The starting design is a 73-residue minibinder that sits against an AB hydrolase-1 domain-containing protein from Brugia timori.

Target sequence: MWRSKTVRPTEGTFLAGGYEIFFRETVPPQEVIYKGTILLIHGQSFSSSTWLENSTMQVFSAAGYRCLAFDMPGCGKTGGPTVSDSKKAEIIPLAMHALELETVIFFS

Starting binder sequence: SNYDPVQDQDGIAVVVDGSIESVNRAEKKLNKKLKEYKKLYEKSGKKDKSLEVRIELTKILLDILESIRKLLQ

Predicted starting complex, target first:
Amino acid sequence: MWRSKTVRPTEGTFLAGGYEIFFRETVPPQEVIYKGTILLIHGQSFSSSTWLENSTMQVFSAAGYRCLAFDMPGCGKTGGPTVSDSKKAEIIPLAMHALELETVIFFS
Amino acid sequence: SNYDPVQDQDGIAVVVDGSIESVNRAEKKLNKKLKEYKKLYEKSGKKDKSLEVRIELTKILLDILESIRKLLQ
């Protein structure tokens, strides 16, 4: 798998729990040893863009972490109305399955 | 050389590896943090918005862990 020499965010969508979820990803630069995968969880009034705007994803990927950040339903670029906290919690394992994630570090 | 920004950032990190033990450890850490945040929030007169967000996020993480636990049964 080829990786860039710099940290450059990418974006995409996936289906989980009946939603088309928008996500952002950063990966370690080519020369940096992979240390693990971080799933960043945003708060109610925020979105995945928060983690790029405050440089958290870039800092973590420069240190060797693959970072994934989702927009919860009704937040950022994920459509639909907002959902209850229990529904948000049900979506995260489905998202991990869709992205084939087994071991993750949750960060908030 | 051994810098790890995940440990140095202002936030909470918990590891989940598909075992019930990892969920139990993560829940223990989050419950400890939740108590700390609630105590500080009460001392602020319930006016500290950043603590309010921290409490919300900690509760969401605990709900995520419960959902994962149900899948591991």

The binder's first strand pairs with a target strand through backbone hydrogen bonds, from I12, V14 and V16 to target S108, F106 and V104. The loop before it lies against target V59, F60, A63, Y65 and F107. The binder's second helix covers a largely nonpolar surface that includes target I41, A89, I92, P93 and F106. All structures and effects on binding here are computed, not measured.

## Trial 1: D4Y, V16A, S67D

Binder D4 hydrogen-bonds to target Y65, V16 pairs with target V104 and touches F106, and S67 meets target P93 and the backbone of A89. Modelled with the target, the variant seems a far weaker binder than the starting design. It has no reliable placement, and the substitutions cannot be judged separately.

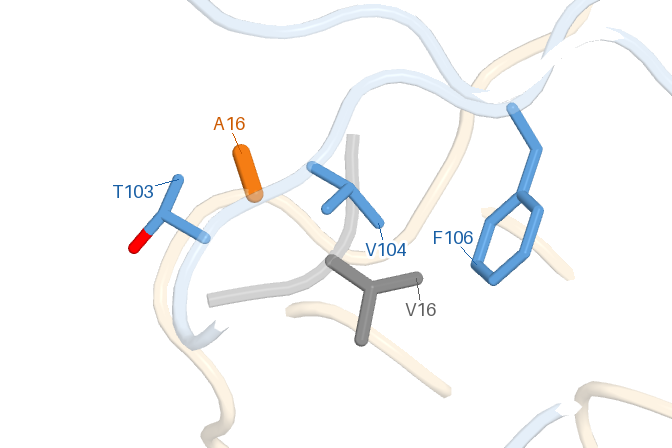
V16A near target T103, V104 and F106, with the variant laid onto the earlier pose; the old side chain is gray, the new one orange and the target's residues blue. Only one of the repeated predictions is pictured each time, with dashes for its possible hydrogen bonds; the text counts only contacts that most of the models share.

## Trial 2: L61F

Binder L61, on the second helix, rests against target I41 and F106. The prediction is that phenylalanine greatly reduces binding. No dependable complex emerges. Both side chains are hydrophobic, so the ring's size or shape is the likely problem.

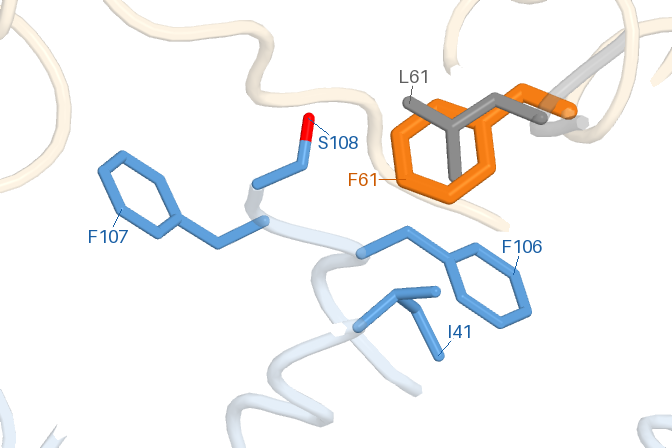
L61F with target I41, F106, F107 and S108.

## Trial 3: I12S, E56M, I68V

Binder I12 pairs with target S108, E56 hydrogen-bonds to the backbone of target Q44, and I68 touches target F106. After these substitutions, predicted affinity is much lower. The binding geometry becomes uncertain. Two smaller side chains and the removal of a hydrogen-bonding group could all contribute.

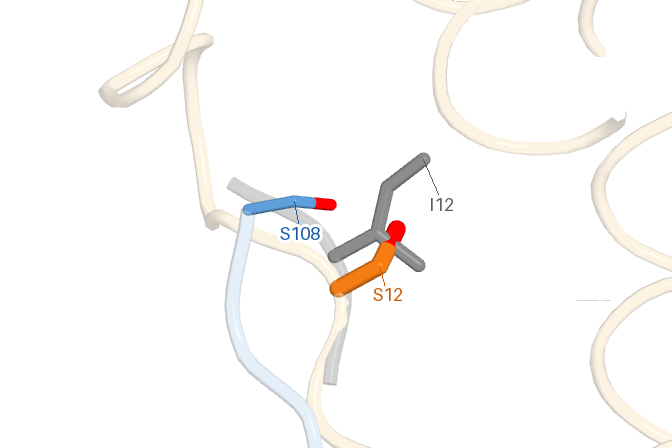
I12S beside target S108.

## Trial 4: Y3I, A13D, D17S

Binder Y3 has no lasting target contact, A13 grazes target I105, F106 and F107, and D17 touches target T103. In the model, this variant appears to bind far more weakly. Its position is unresolved. Aspartate beside a hydrophobic stretch may be costly, although it is not tested alone.

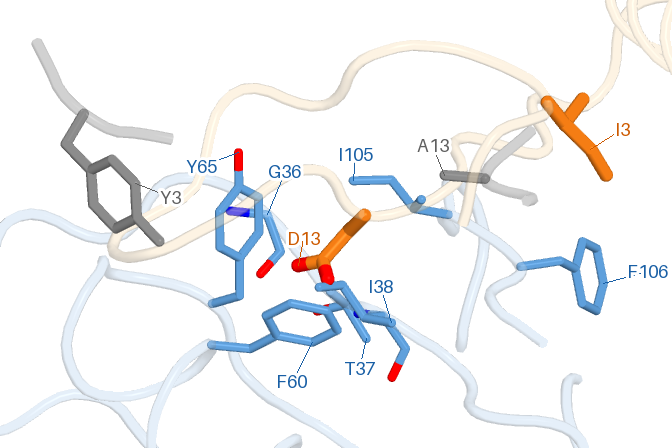
A13D and Y3I, laid onto the earlier pose, with nearby target residues including I38, F60, Y65, I105 and F106.

## Trial 5: V15M, L57T, I64V

Binder V15 lightly touches target T103 to I105. On the helix, L57 contacts target I41, G43 and S108, while I64 contacts target A89, I92 and F106. The computed effect is a large loss of binding. No new contacts can be trusted, but trimming the helix's nonpolar face is one possible cause.

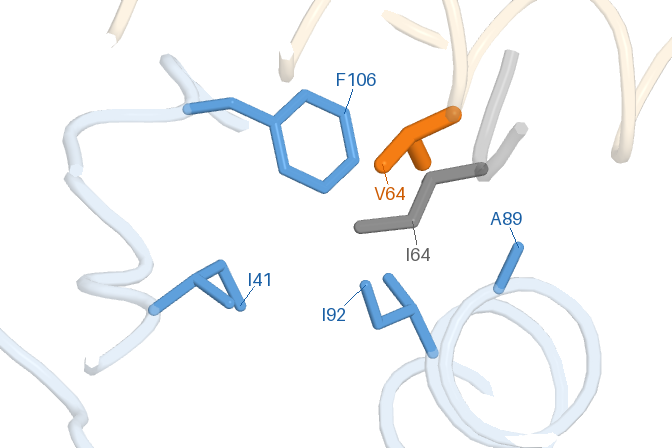
I64V with target I41, A89, I92 and F106.

## Trial 6: A13Y

Binder A13, in the pairing strand, offers only a methyl group near target I105, F106 and F107. With tyrosine there, expected affinity falls sharply. The binder finds no convincing position, perhaps because the ring crowds the paired strands.

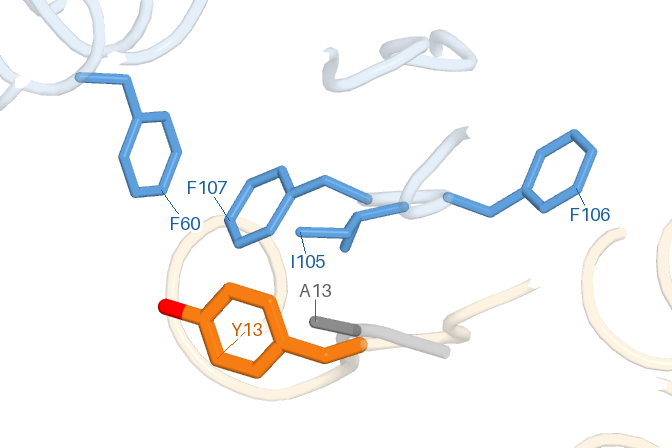
A13Y with target F60, I105, F106 and F107.

## Trial 7: A13T

The same alanine, skimming target I105 to F107, now becomes threonine, a residue common in strands. The modelled variant looks like a much weaker binder. Again there is no reliable complex. Aspartate, tyrosine and threonine are all larger and more polar than alanine, so either property may matter.

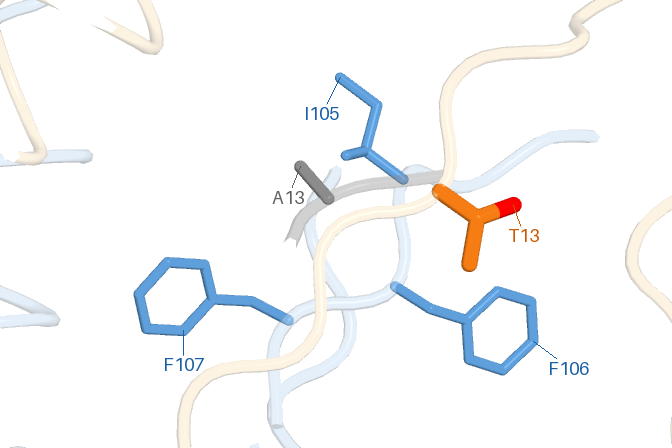
A13T with target I105, F106 and F107.

## Trial 8: P5G, I12V, L61F

Binder P5 lies against target V59, F60 and A63, I12 pairs with target S108, and L61 touches target I41 and F106. Together, the substitutions are predicted to reduce binding severely. The placement is uncertain. L61F alone gives a large predicted loss, so this says little about the other two.

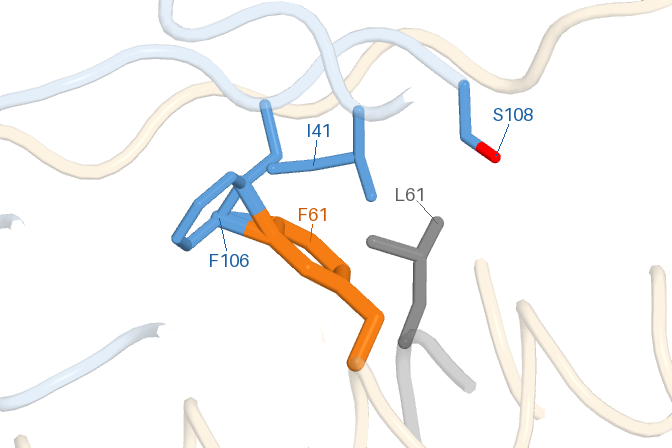
L61F with target I41, F106 and S108.

## Trial 9: V6E

Binder V6, in the opening loop, sits against target F60 and Y65. After V6E, computed affinity is lower. The glutamate makes no persistent contact, binder D4 loses its hydrogen bond to target Y65, and P5 leaves target V59 and A63. A charge probably suits this aromatic patch poorly and unsettles the loop.

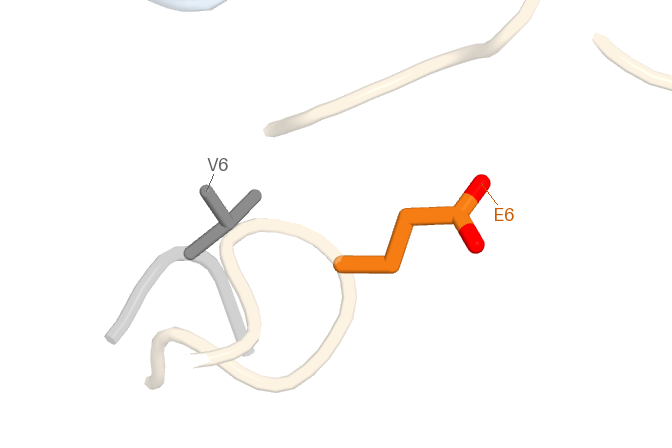
V6E with the old binder laid onto the new pose and no target residue near enough to draw.

## Trial 10: P5E, V53F, L57F

Binder P5 contacts target V59, F60 and A63, V53 grazes target F46, and L57 meets target I41, G43 and S108. Modelling suggests a far weaker binder. Without a settled complex, the loop's added charge cannot be distinguished from the helix's added bulk as a cause. The starting design remains the best design so far.

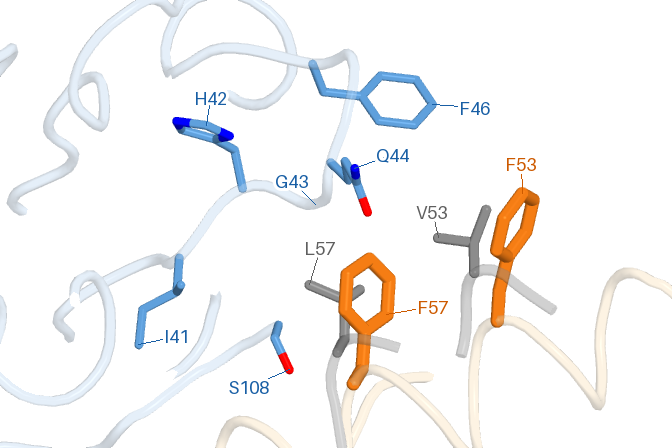
L57F and V53F with target I41, H42, G43, Q44, F46 and S108.

## Trial 11: G18F

Binder G18, in the loop after the strand, only brushes target E102. Phenylalanine here is predicted to enhance binding. The ring rests on target M96, and binder I64 gains contact with target I41. The likely benefit is covering nonpolar surface that glycine cannot reach. G18F is carried forward.

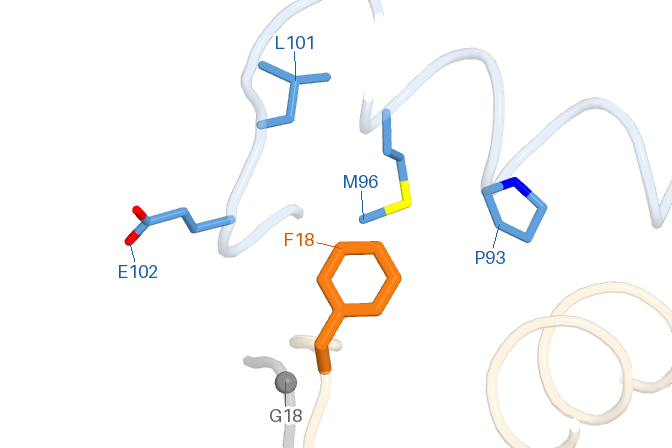
G18F with target P93, M96, L101 and E102.

## Trial 12: I12V, L57D, I60F

In the G18F design, binder I12 pairs with target S108, L57 also touches S108, and I60 just reaches target I41. After these substitutions, predicted affinity is higher.

Binder F60 now lies against target I41, K88 and A89, V12 keeps the backbone pairing, and D57 only skims target G43 and S108. Binder F18, L61 and S67 gain contact with target P93, S108 and E90 respectively, while E56 loses its hydrogen bond to target Q44 and L61 leaves target F106. The ring's longer reach is a plausible explanation, but no substitution is isolated. All three join G18F in the best design so far.

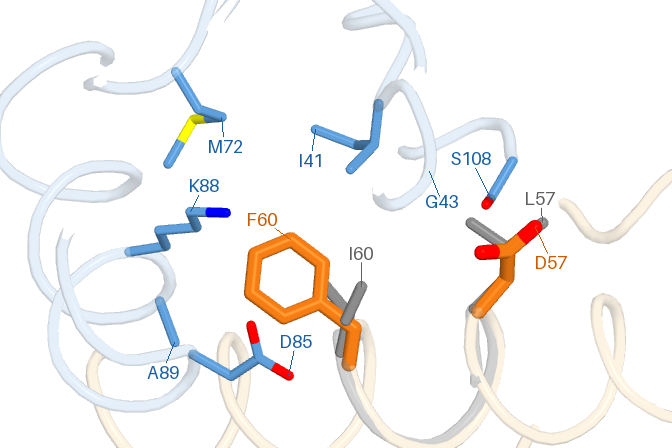
I60F and L57D with target I41, G43, M72, D85, K88, A89 and S108.

## Trial 13: E52K

Binder E52, on the second helix, makes no sustained target contact. Modelled with the target, the variant seems about as good a binder as the best design so far. Lysine makes no sustained contact either, which probably explains why charge reversal matters little. It is not kept.

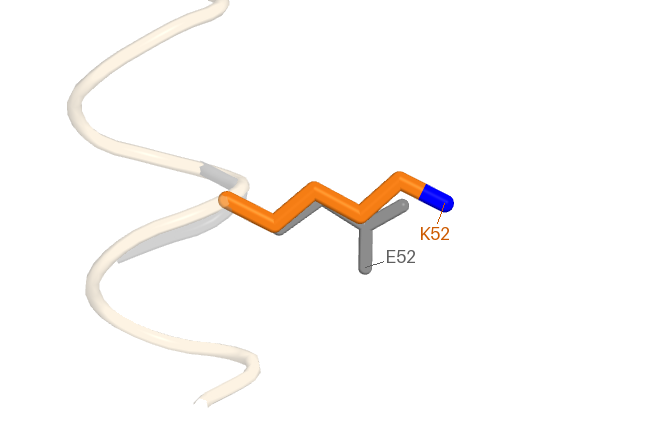
E52K, with no target residue near enough to draw.

## Trial 14: V15E

Binder V15, in the strand, lightly touches target T103, V104 and I105. The prediction is essentially no effect on binding. Glutamate sits more closely against T103 and I105, while binder S67 loses target E90. This site may be exposed enough for the charge to stay hydrated. Valine stays.

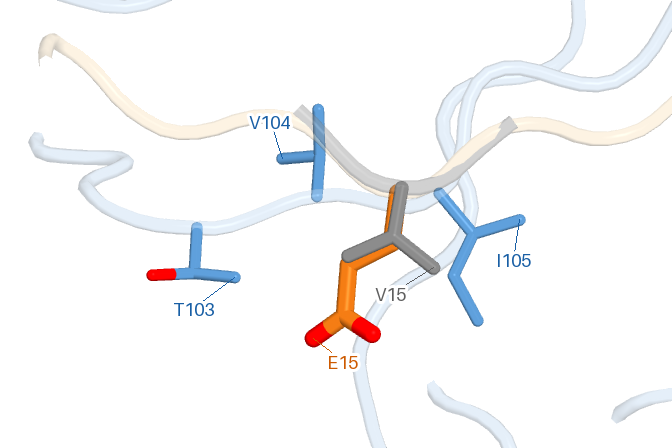
V15E with target T103, V104 and I105.

## Trial 15: Q9I, V16R, S67H

Binder Q9 contacts target F60 and F107, V16 pairs with target V104 and touches F106, and S67 meets target E90 and P93. With these substitutions, expected affinity is far lower. No trustworthy complex forms. Arginine beside F106 or histidine in serine's small space could be responsible, but neither is tested alone.

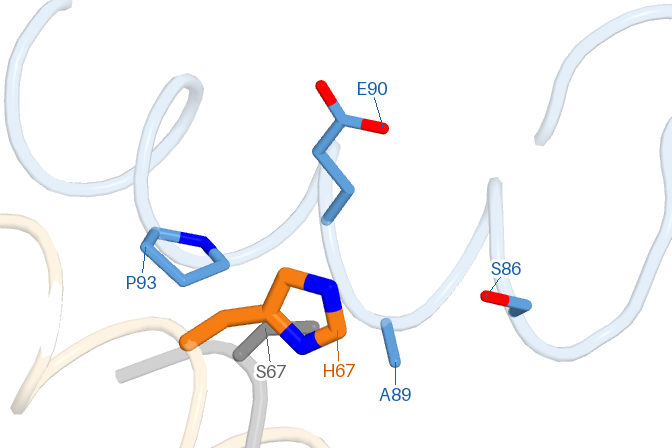
S67H with target S86, A89, E90 and P93.

## Trial 16: V15E, D17A, D48S

Binder V15 skims target T103 to I105, D17 touches target T103, and loop residue D48 has no regular contact. The modelled variant seems little different as a binder. E15 contacts target T103 and I105, and A17 retains T103. New hydrogen bonds join the backbones of binder F18 and target E102, and binder D57 to target S108. However, L61 and I64 lose target I41, and S67 loses target E90. Gains and losses may cancel, and the variant is not kept.

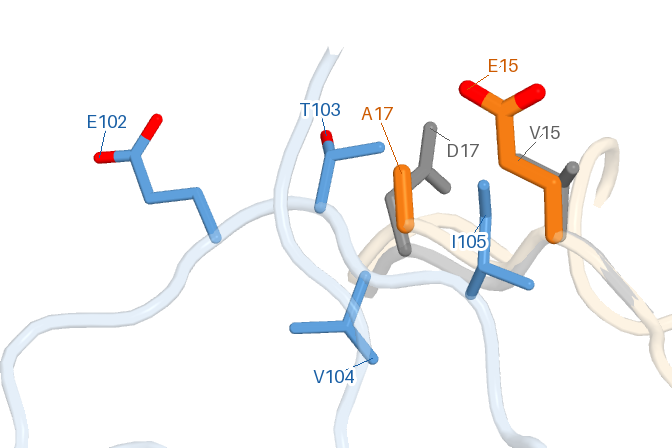
V15E and D17A with target E102, T103, V104 and I105.

## Trial 17: V14E, D57A, D63Y

Binder V14 both pairs with and leans on target F106. D57 grazes target G43 and S108, and D63 grazes target A89. The computed result is reduced binding.

E14 keeps the backbone pairing but loses the packing against F106. A57 touches target S108, Y63 reaches target D85 and S86, binder F60 also gains D85, and L61 trades target I41 for F106. The added contacts may fail to offset a charge beside F106, though the cause is not isolated.

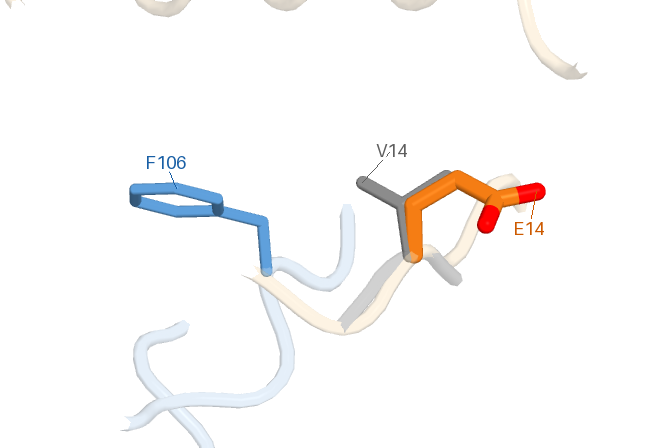
V14E beside target F106.

## Trial 18: S67G

Binder S67 sits on the helix against target E90 and P93. After S67G, predicted affinity drops greatly. Glycine scarcely reaches P93, and binder F18 loses that residue too, although I64 gains it and L61 gains target F106. Glycine probably removes a close fit and makes the helix less stable.

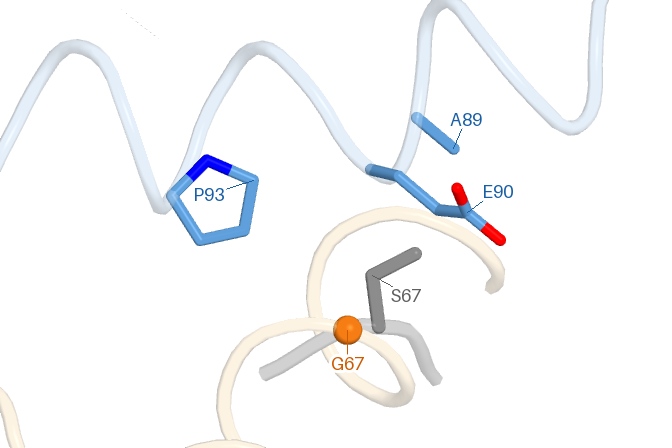
S67G with target A89, E90 and P93.

## Trial 19: L61F

In the best design so far, binder L61 neighbours binder F60 and touches target I41 and S108. The phenylalanine variant, modelled in the complex, seems a weaker binder and is not kept.

The ring contacts target I41, F106, F107 and S108, binder D57 hydrogen-bonds to S108, and binder F60 reaches target M72. Yet I64 loses target I41 and S67 loses target E90. The ring may gain its contacts at the expense of the fit further along the helix.

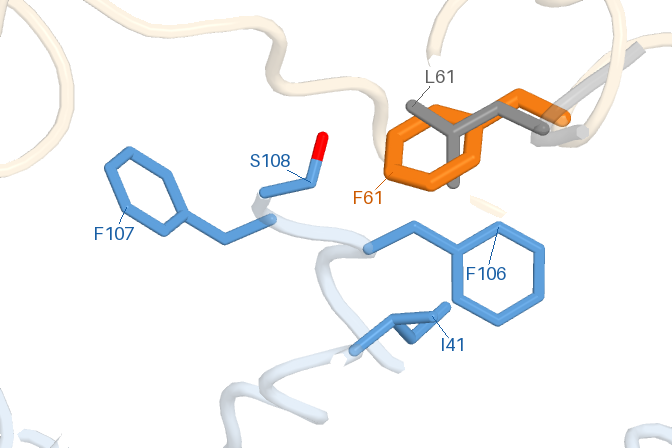
L61F among target I41, F106, F107 and S108.

## What this target wants

The overall best design comes from trial 12 and carries I12V, G18F, L57D and I60F. It is predicted to bind far better than the start, with a confidently modelled interface.

Final binder sequence: SNYDPVQDQDGVAVVVDFSIESVNRAEKKLNKKLKEYKKLYEKSGKKDKSLEVRIEDTKFLLDILESIRKLLQ

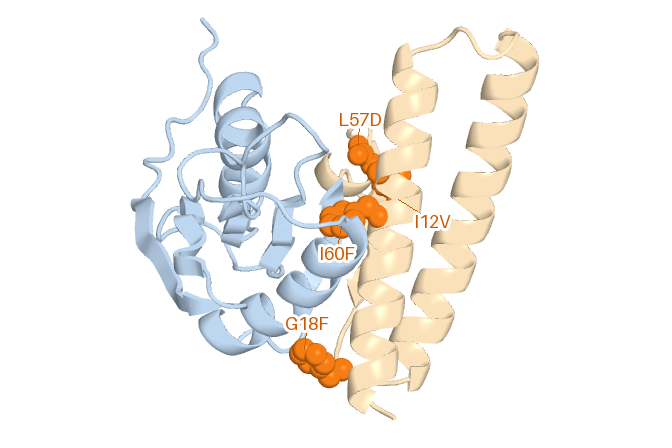
The whole final complex, with the target pale blue, the binder pale orange and side chains that differ from the start as orange spheres.

The predictions favor a binder strand paired through positions 12, 14 and 16 with target S108, F106 and V104, with valines at 14 and 16 against F106 and alanine at 13. In the opening loop, D4, P5, V6 and Q9 hold the patch around target F60 and Y65, where position 6 prefers valine to glutamate. After the strand, phenylalanine at 18 covers target P93 and M96, and is the only substitution predicted to help on its own.

On the helix, the favored face is mostly nonpolar: F60, L61, I64, I68 and L71 span target I41, A89, I92, P93 and F106, with a small serine at 67 against target E90 and P93. The evidence for binder F60 is shared with V12 and D57. Positions 15 and 52 tolerate glutamate and lysine respectively, without predicted gain.

The predictions argue against larger, more polar residues at 13, phenylalanine at 61, glycine at 67 and a negative charge at 6, and less certainly against charges at 14 and 16. They favor covering more nonpolar target surface where the loop, strand and helix can still keep their fit.